# Reshaping a nanobody against a spider dehydrogenase

The starting design is a 122-residue nanobody that lies across helices and a strand of a short-chain dehydrogenase from Araneoidea spiders.

Target: MAKFLGKVALITGASSGIGAGTAALFASLGCNLSLTGRNSQNLDKVIKDCKKAAGIDNNIFKVIGDVSKESDMKKILESTLNHFGKLDILATL

Starting nanobody: QVQLQESGGGSVQPGGSLTLSCAASGYTSDSYFSGWFRQAPGKENEGVAAIDTYNGAATYADSVKGRFTISRDNAKDTVYLRMNSLKPEDTAIYYCASLSPLEGAPLYKLYWGQGTQVTVSS

Folding the sequences together gives this model.
Amino acid sequence: MAKFLGKVALITGASSGIGAGTAALFASLGCNLSLTGRNSQNLDKVIKDCKKAAGIDNNIFKVIGDVSKESDMKKILESTLNHFGKLDILATL
Amino acid sequence: QVQLQESGGGSVQPGGSLTLSCAASGYTSDSYFSGWFRQAPGKENEGVAAIDTYNGAATYADSVKGRFTISRDNAKDTVYLRMNSLKPEDTAIYYCASLSPLEGAPLYKLYWGQGTQVTVSS
Repeated sequence: MAKFLGKVALITGASSGIGAGTAALFASLGCNLSLTGRNSQNLDKVIKDCKKAAGIDNNIFKVIGDVSKESDMKKILESTLNHFGKLDILATL
Repeated sequence: QVQLQESGGGSVQPGGSLTLSCAASGYTSDSYFSGWFRQAPGKENEGVAAIDTYNGAATYADSVKGRFTISRDNAKDTVYLRMNSLKPEDTAIYYCASLSPLEGAPLYKLYWGQGTQVTVSS
């Protein structure tokens, strides 16, 4: 179901656990994603899973940062907005 | 603020039944969908069931189709997961989630409960 086709979702904590599962879900619903976490290699793995779940060539953006730091969270939001021009869905843990 | 509280978890024997509840409070009138996720030991989080708040359409993971039913009582802002024919592989922490408007912004936020344990064993 492409219910969210074209929507932009920022997924924090995307490296593993609930965050990774959430990312795959929103990809399967048609979202373009901004994925953030502390470990670039873990995020790359999640991106591959999200591409498979989407079944389309959606736009997935990676931003490395520590969401517990306000300066990093600000940078993550700014990078997401700069890349996509909007933000529709916020999935934080 | 949206708050979600799960209840109804517990231990049952294989073949048994449980009904989970997710009571929502705060600003929930315009939620886009509600659903249940689960995380079993050593496994990734997976979506279990979701219900579209607008049209009531339900979707299910293949592993639970025919056994689980999601429903929503809009008057009580409560989402239910009726689980029948439970199997040991259904053992997990079950989280409810709601995709709801964020007050003061033109965007939706995914809200989570704290989780409730379901254990299926002899």

Numbering is sequential along each chain, not by antibody convention. All structures and binding effects here are computed predictions, with no experimental measurements behind them.

The binder's CDR1 and CDR2 sit by target K3 and F4. CDR3 hydrogen-bonds backbone to backbone with target D88 and L90, and leans on target F26. Framework side chains cover target I18 and L25. Each candidate changes the incumbent, the best binder so far.

## Candidate 1: Y32E/F33L/Y54D

Binder Y32 rests against target K3 and F4, F33 against F4 and F26, and Y54 has no steady partner. After these changes, the binder is predicted to bind tighter, and this candidate becomes the incumbent.

E32 and D54 form salt bridges with target K3, E32 also hydrogen-bonds to it through backbone, and L33 meets target M1 and F4. Acids around a positive lysine plausibly help, though no change is isolated.

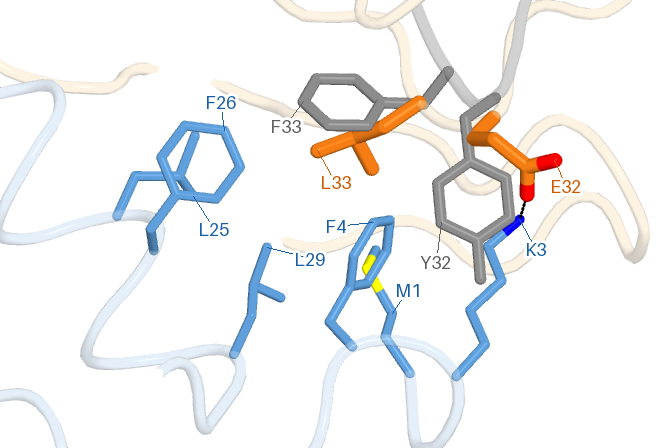
F33L and Y32E near target M1, K3 and F4, with old side chains gray, new ones orange and target residues blue. Dashes in these pictures mark polar contacts in a single prediction; the text goes by what most predictions agree on, which may be fewer bonds.

## Candidate 2: L33I/I51T/D54G

L33 contacts target M1 and F4, I51 grazes M1, and D54 pairs with K3. The model expects binding to fall sharply.

I33 trades target M1 for K3, T51 and G54 make no steady contact, and E32 loses its hydrogen bond. Losing both a charge pair and nonpolar contact may explain the drop.

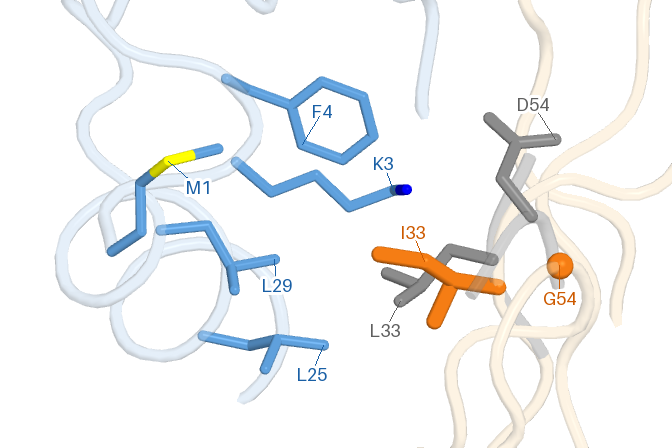
L33I and D54G beside target M1, K3 and F4.

## Candidate 3: L33Y/K109N/L110F

Alongside L33, this changes K109, which skims target L90 and T92, and L110, which contacts F26 and A91. This variant is predicted to perform far worse than the incumbent.

Y33 loses target F4, N109 stays marginal, and F110 adds target T22 while binder L99 loses F26. The larger rings may disturb the fit.

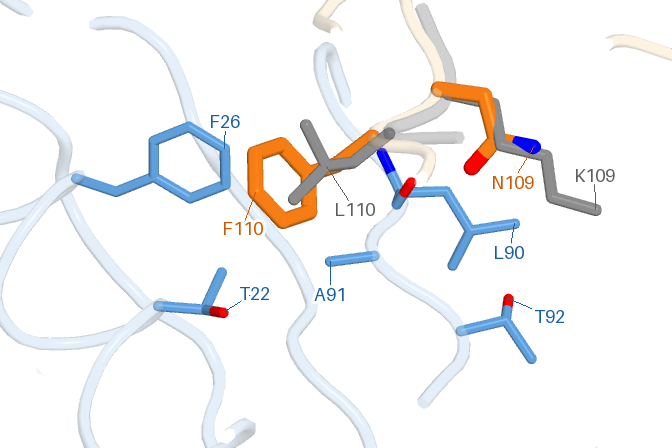
L110F and K109N near target T22, F26 and A91.

## Candidate 4: D52E/T59Y/L107K

D52 touches target M1 and pairs with K3, T59 brushes M1, and L107 rests against D88. The changed binder is expected to bind much more loosely.

No reliable bound arrangement emerges, so contacts cannot say which change is responsible.

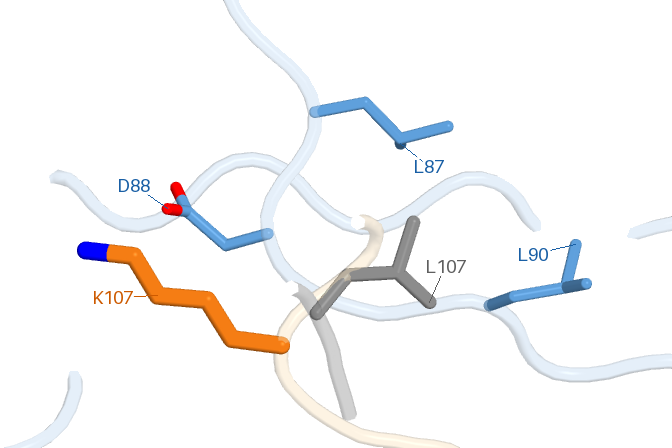
L107K beside target L87, D88 and L90.

## Candidate 5: D52I/L99V

D52 holds its salt bridge to target K3, while L99 nestles among F4, F26 and I89. Here the model expects binding to fall.

I52 touches target A2 and K3 but has no charge to offer, and V99 keeps only F26. Valine is probably too short to span the hydrophobic cluster, although the lost acid could matter as much.

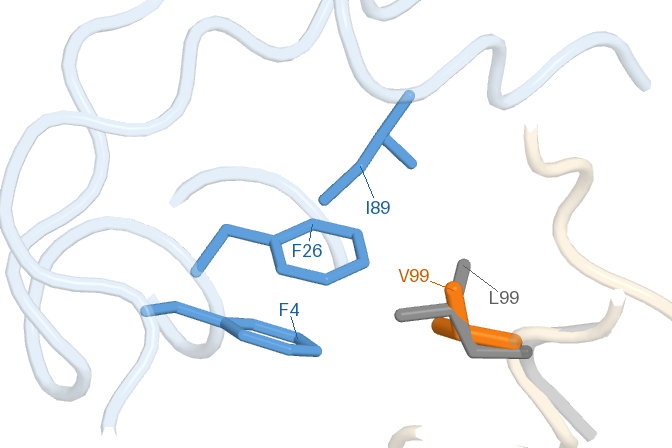
L99V among target F4, F26 and I89.

## Candidate 6: A50W/L110Q

A50 only grazes target M1, while L110 lies against F26 and A91. Against the target, this variant is predicted to fare far worse than the incumbent.

W50 reaches target L25, but binder L33 loses M1 and F4. Q110 keeps the backbone bond to target L90 and loses F26. A bulky tryptophan and a polar glutamine could each disrupt nonpolar packing.

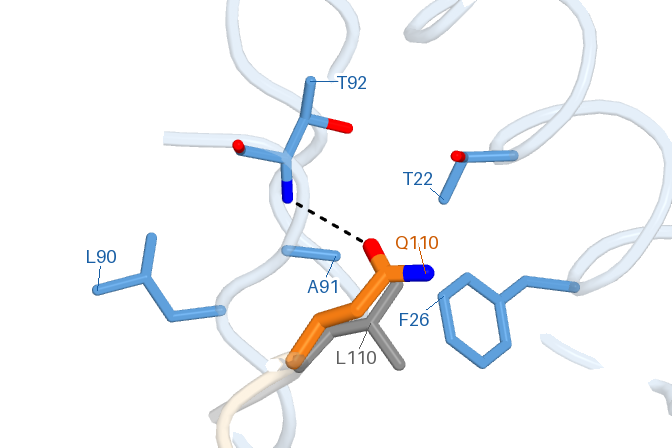
L110Q near target F26, L90 and A91.

## Candidate 7: E32I/L33F

E32 makes a salt bridge and a hydrogen bond with target K3, and L33 touches M1 and F4. After E32I/L33F, the binder is predicted to bind more loosely.

I32 contacts target F4 instead, and F33 shifts to L25 and L29. These greasy contacts apparently do not repay what is lost.

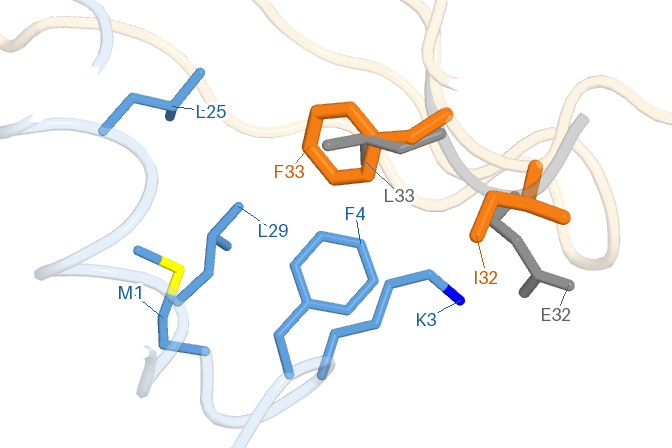
L33F and E32I amid target K3, F4, L25 and L29.

## Candidate 8: L33V/Y108H

L33 sits against target M1 and F4, and Y108 forms backbone bonds with D88 and L90. The model expects binding to drop.

H108 preserves those bonds, while V33 swaps target M1 for K3, as isoleucine did. Branching close to the backbone may suit position 33 poorly.

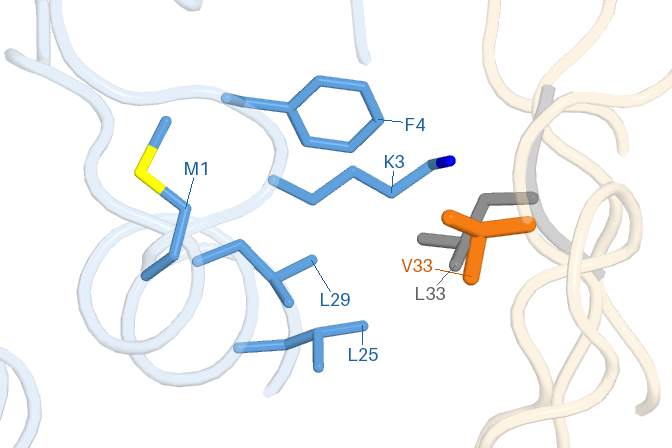
L33V beside target M1, K3 and F4.

## Candidate 9: S29D/Y108M

S29 has no steady target contact, and Y108 engages through its backbone. This variant is predicted to outperform the incumbent and takes its place.

D29 finds no partner, M108 keeps the same backbone bonds, and E32 loses its salt bridge to target K3. The contacts do not explain the gain.

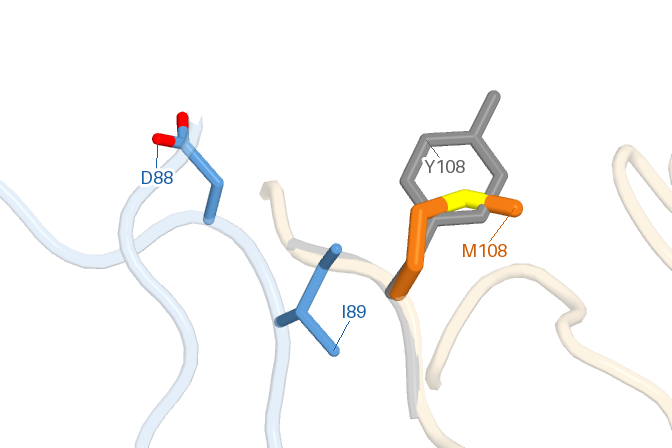
Y108M near target D88 and I89.

## Candidate 10: D30G/A58T

D30 has no lasting contact, and A58 brushes target M1. The binder is expected to bind about as before, so the incumbent stays.

G30 and T58 repeat that pattern, probably too peripheral for these swaps to matter.

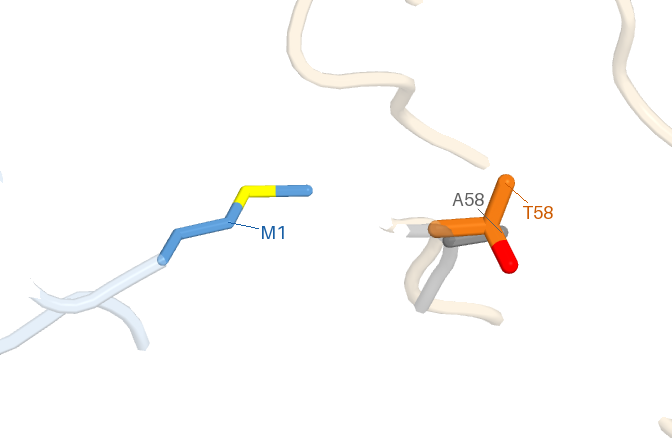
A58T beside target M1.

## Candidate 11: A58E/L110E

A58 skims target M1, and L110 contacts F26 and A91. For this pair, the model expects binding to fall steeply.

E58 has no steady partner, and E110 retains leucine's contacts. E32 regains its salt bridge, but binder W112 loses target L93. Burying a charge against nonpolar residues is a plausible cost.

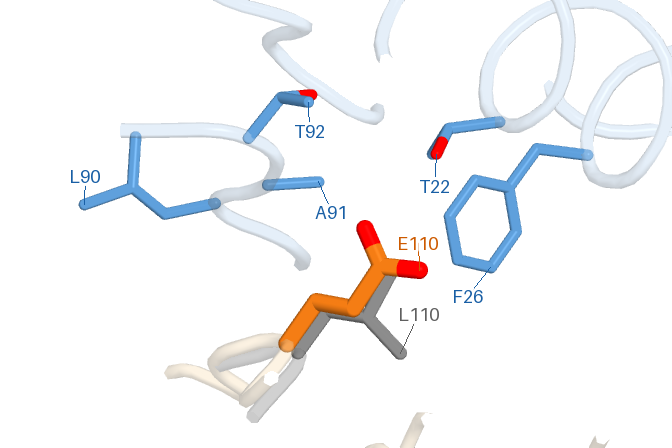
L110E near target F26, L90 and A91.

## Candidate 12: T59L/S100A/L107V

T59 now rests on target M1, S100 has no steady contact, and L107 touches D88 and L90. This variant is predicted to beat the incumbent and replaces it.

L59 keeps target M1, A100 stays unengaged, and V107 contacts L87 and D88. Leucine may suit the oily methionine better, and valine may fit more neatly, but neither is tested alone.

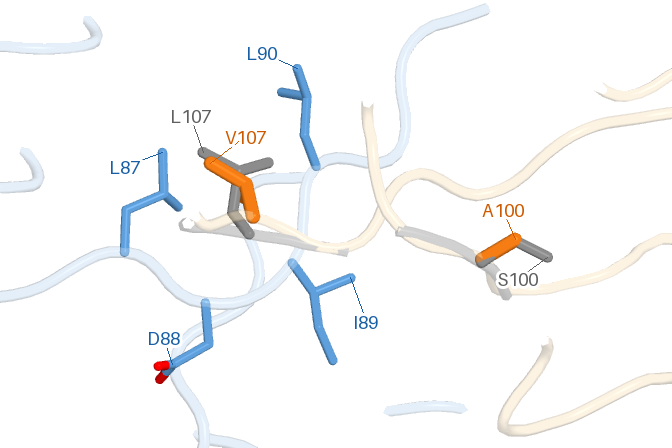
L107V and S100A near target L87, D88 and L90.

## Candidate 13: P101E/V107L/M108K

P101 lacks a steady partner, V107 touches target L87 and D88, and M108 bonds to the backbone of D88 and L90. The new binder is predicted to bind far more loosely.

E101 stays unengaged, L107 adds target I89 and L90, and K108 keeps the backbone bonds. Contacts give no explanation, though removing proline might loosen the loop.

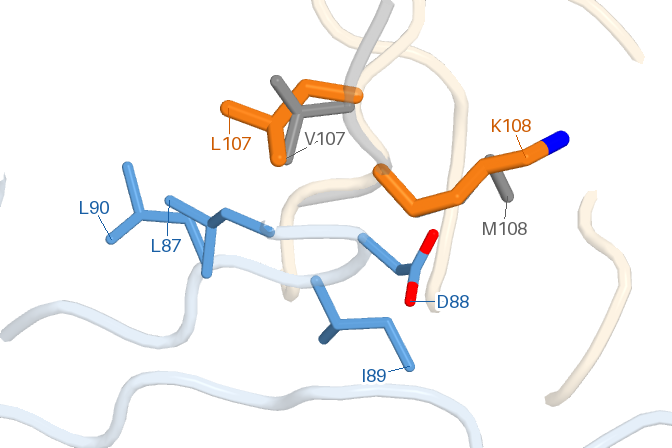
V107L and M108K along target L87, D88, I89 and L90.

## Candidate 14: L33I/A58P/L110T

L33 contacts target M1 and F4, A58 now has no steady partner, and L110 meets F26 and A91. The model expects a large fall in binding.

I33 loses target M1, P58 stays unengaged, and V107 loses target D88. T110 keeps leucine's contacts and, like K109, gains a hydrogen bond to target T92. Added polar bonds seem unable to replace the leucines' fit, though proline could also hurt.

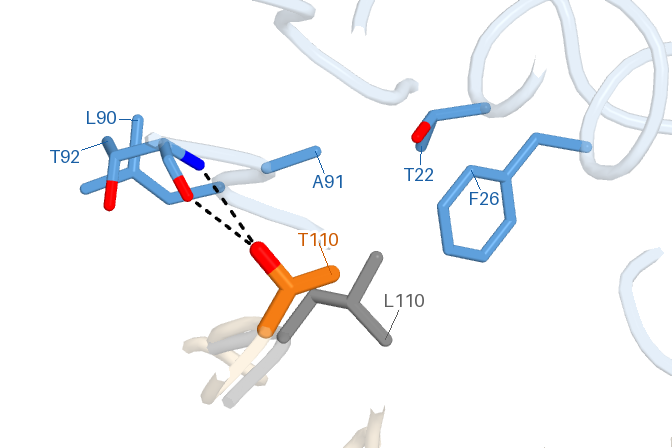
L110T near target F26, A91 and T92.

## Candidate 15: I51L/D54N/L59I

I51 grazes target M1, D54 pairs with K3, and L59 rests on M1. This variant is predicted to perform on par with the incumbent, which stays.

L51 and I59 keep the same contacts, and N54 hydrogen-bonds to target K3. A neutral polar partner may suffice here.

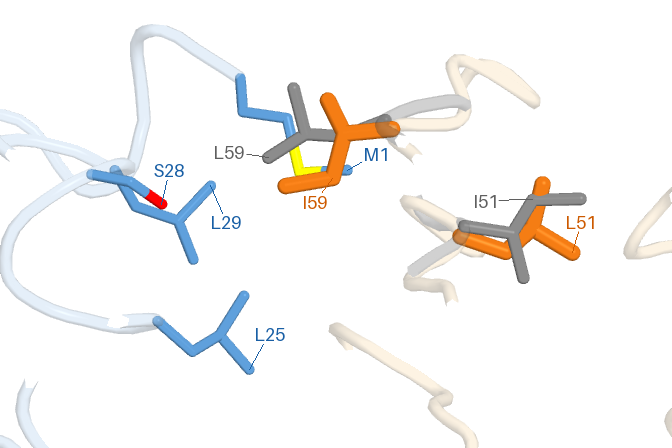
L59I and I51L near target M1, L25 and L29.

## Candidate 16: D52S/L99V/V107P

D52 engages target M1 and K3, L99 spans F4, F26 and I89, and V107 touches L87 and D88. After these changes, the binder is expected to bind far more loosely.

The model finds no dependable placement, leaving the cause unresolved. Positions 52 and 99 also changed together in candidate 5's predicted decline.

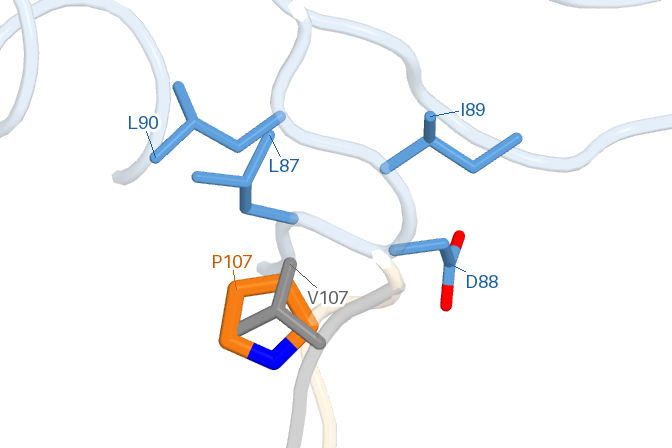
V107P beside target L87, D88 and L90.

## What this target wants

The best design is candidate 12, carrying S29D/Y32E/F33L/Y54D/T59L/S100A/L107V/Y108M. It is predicted to bind far better than the start, with a moderately confident interface.

Final nanobody: QVQLQESGGGSVQPGGSLTLSCAASGYTDDSELSGWFRQAPGKENEGVAAIDTDNGAALYADSVKGRFTISRDNAKDTVYLRMNSLKPEDTAIYYCASLAPLEGAPVMKLYWGQGTQVTVSS

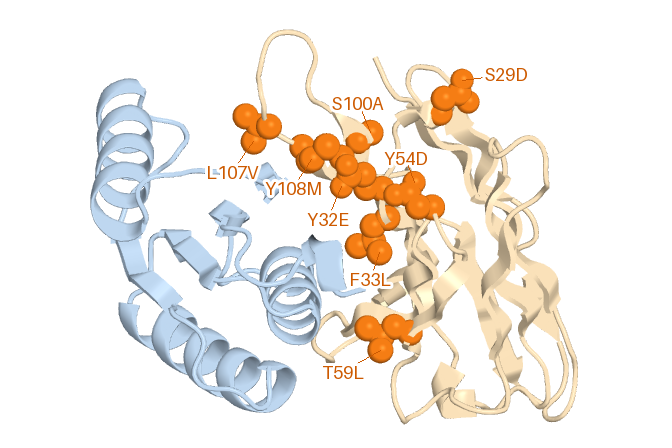
The final complex, with the target pale blue, the binder pale orange and side chains that differ from the start as orange spheres.

Because changes came in groups, these preferences are inferences. The predictions favor acidic or polar partners for target K3: binder E32, D52, and aspartate or asparagine at 54. They favor leucine at binder 33, 99 and 110, covering target M1, F4, F26, I89 and A91, with leucine or isoleucine at 59 against M1.

Binder 108 and 110 carry the backbone bonds to target D88 and L90, and the best design pairs M108 with a compact V107. Binder F37, N45, Y95 and W112 cover the region around target I18 and L25, but are never varied.

The predictions argue against aromatic, shorter or beta-branched replacements at 33, polar, charged or bulky ones at 110, and shortening L99 while removing the acid at 52. They favor well-fitted side chains over simply adding contacts.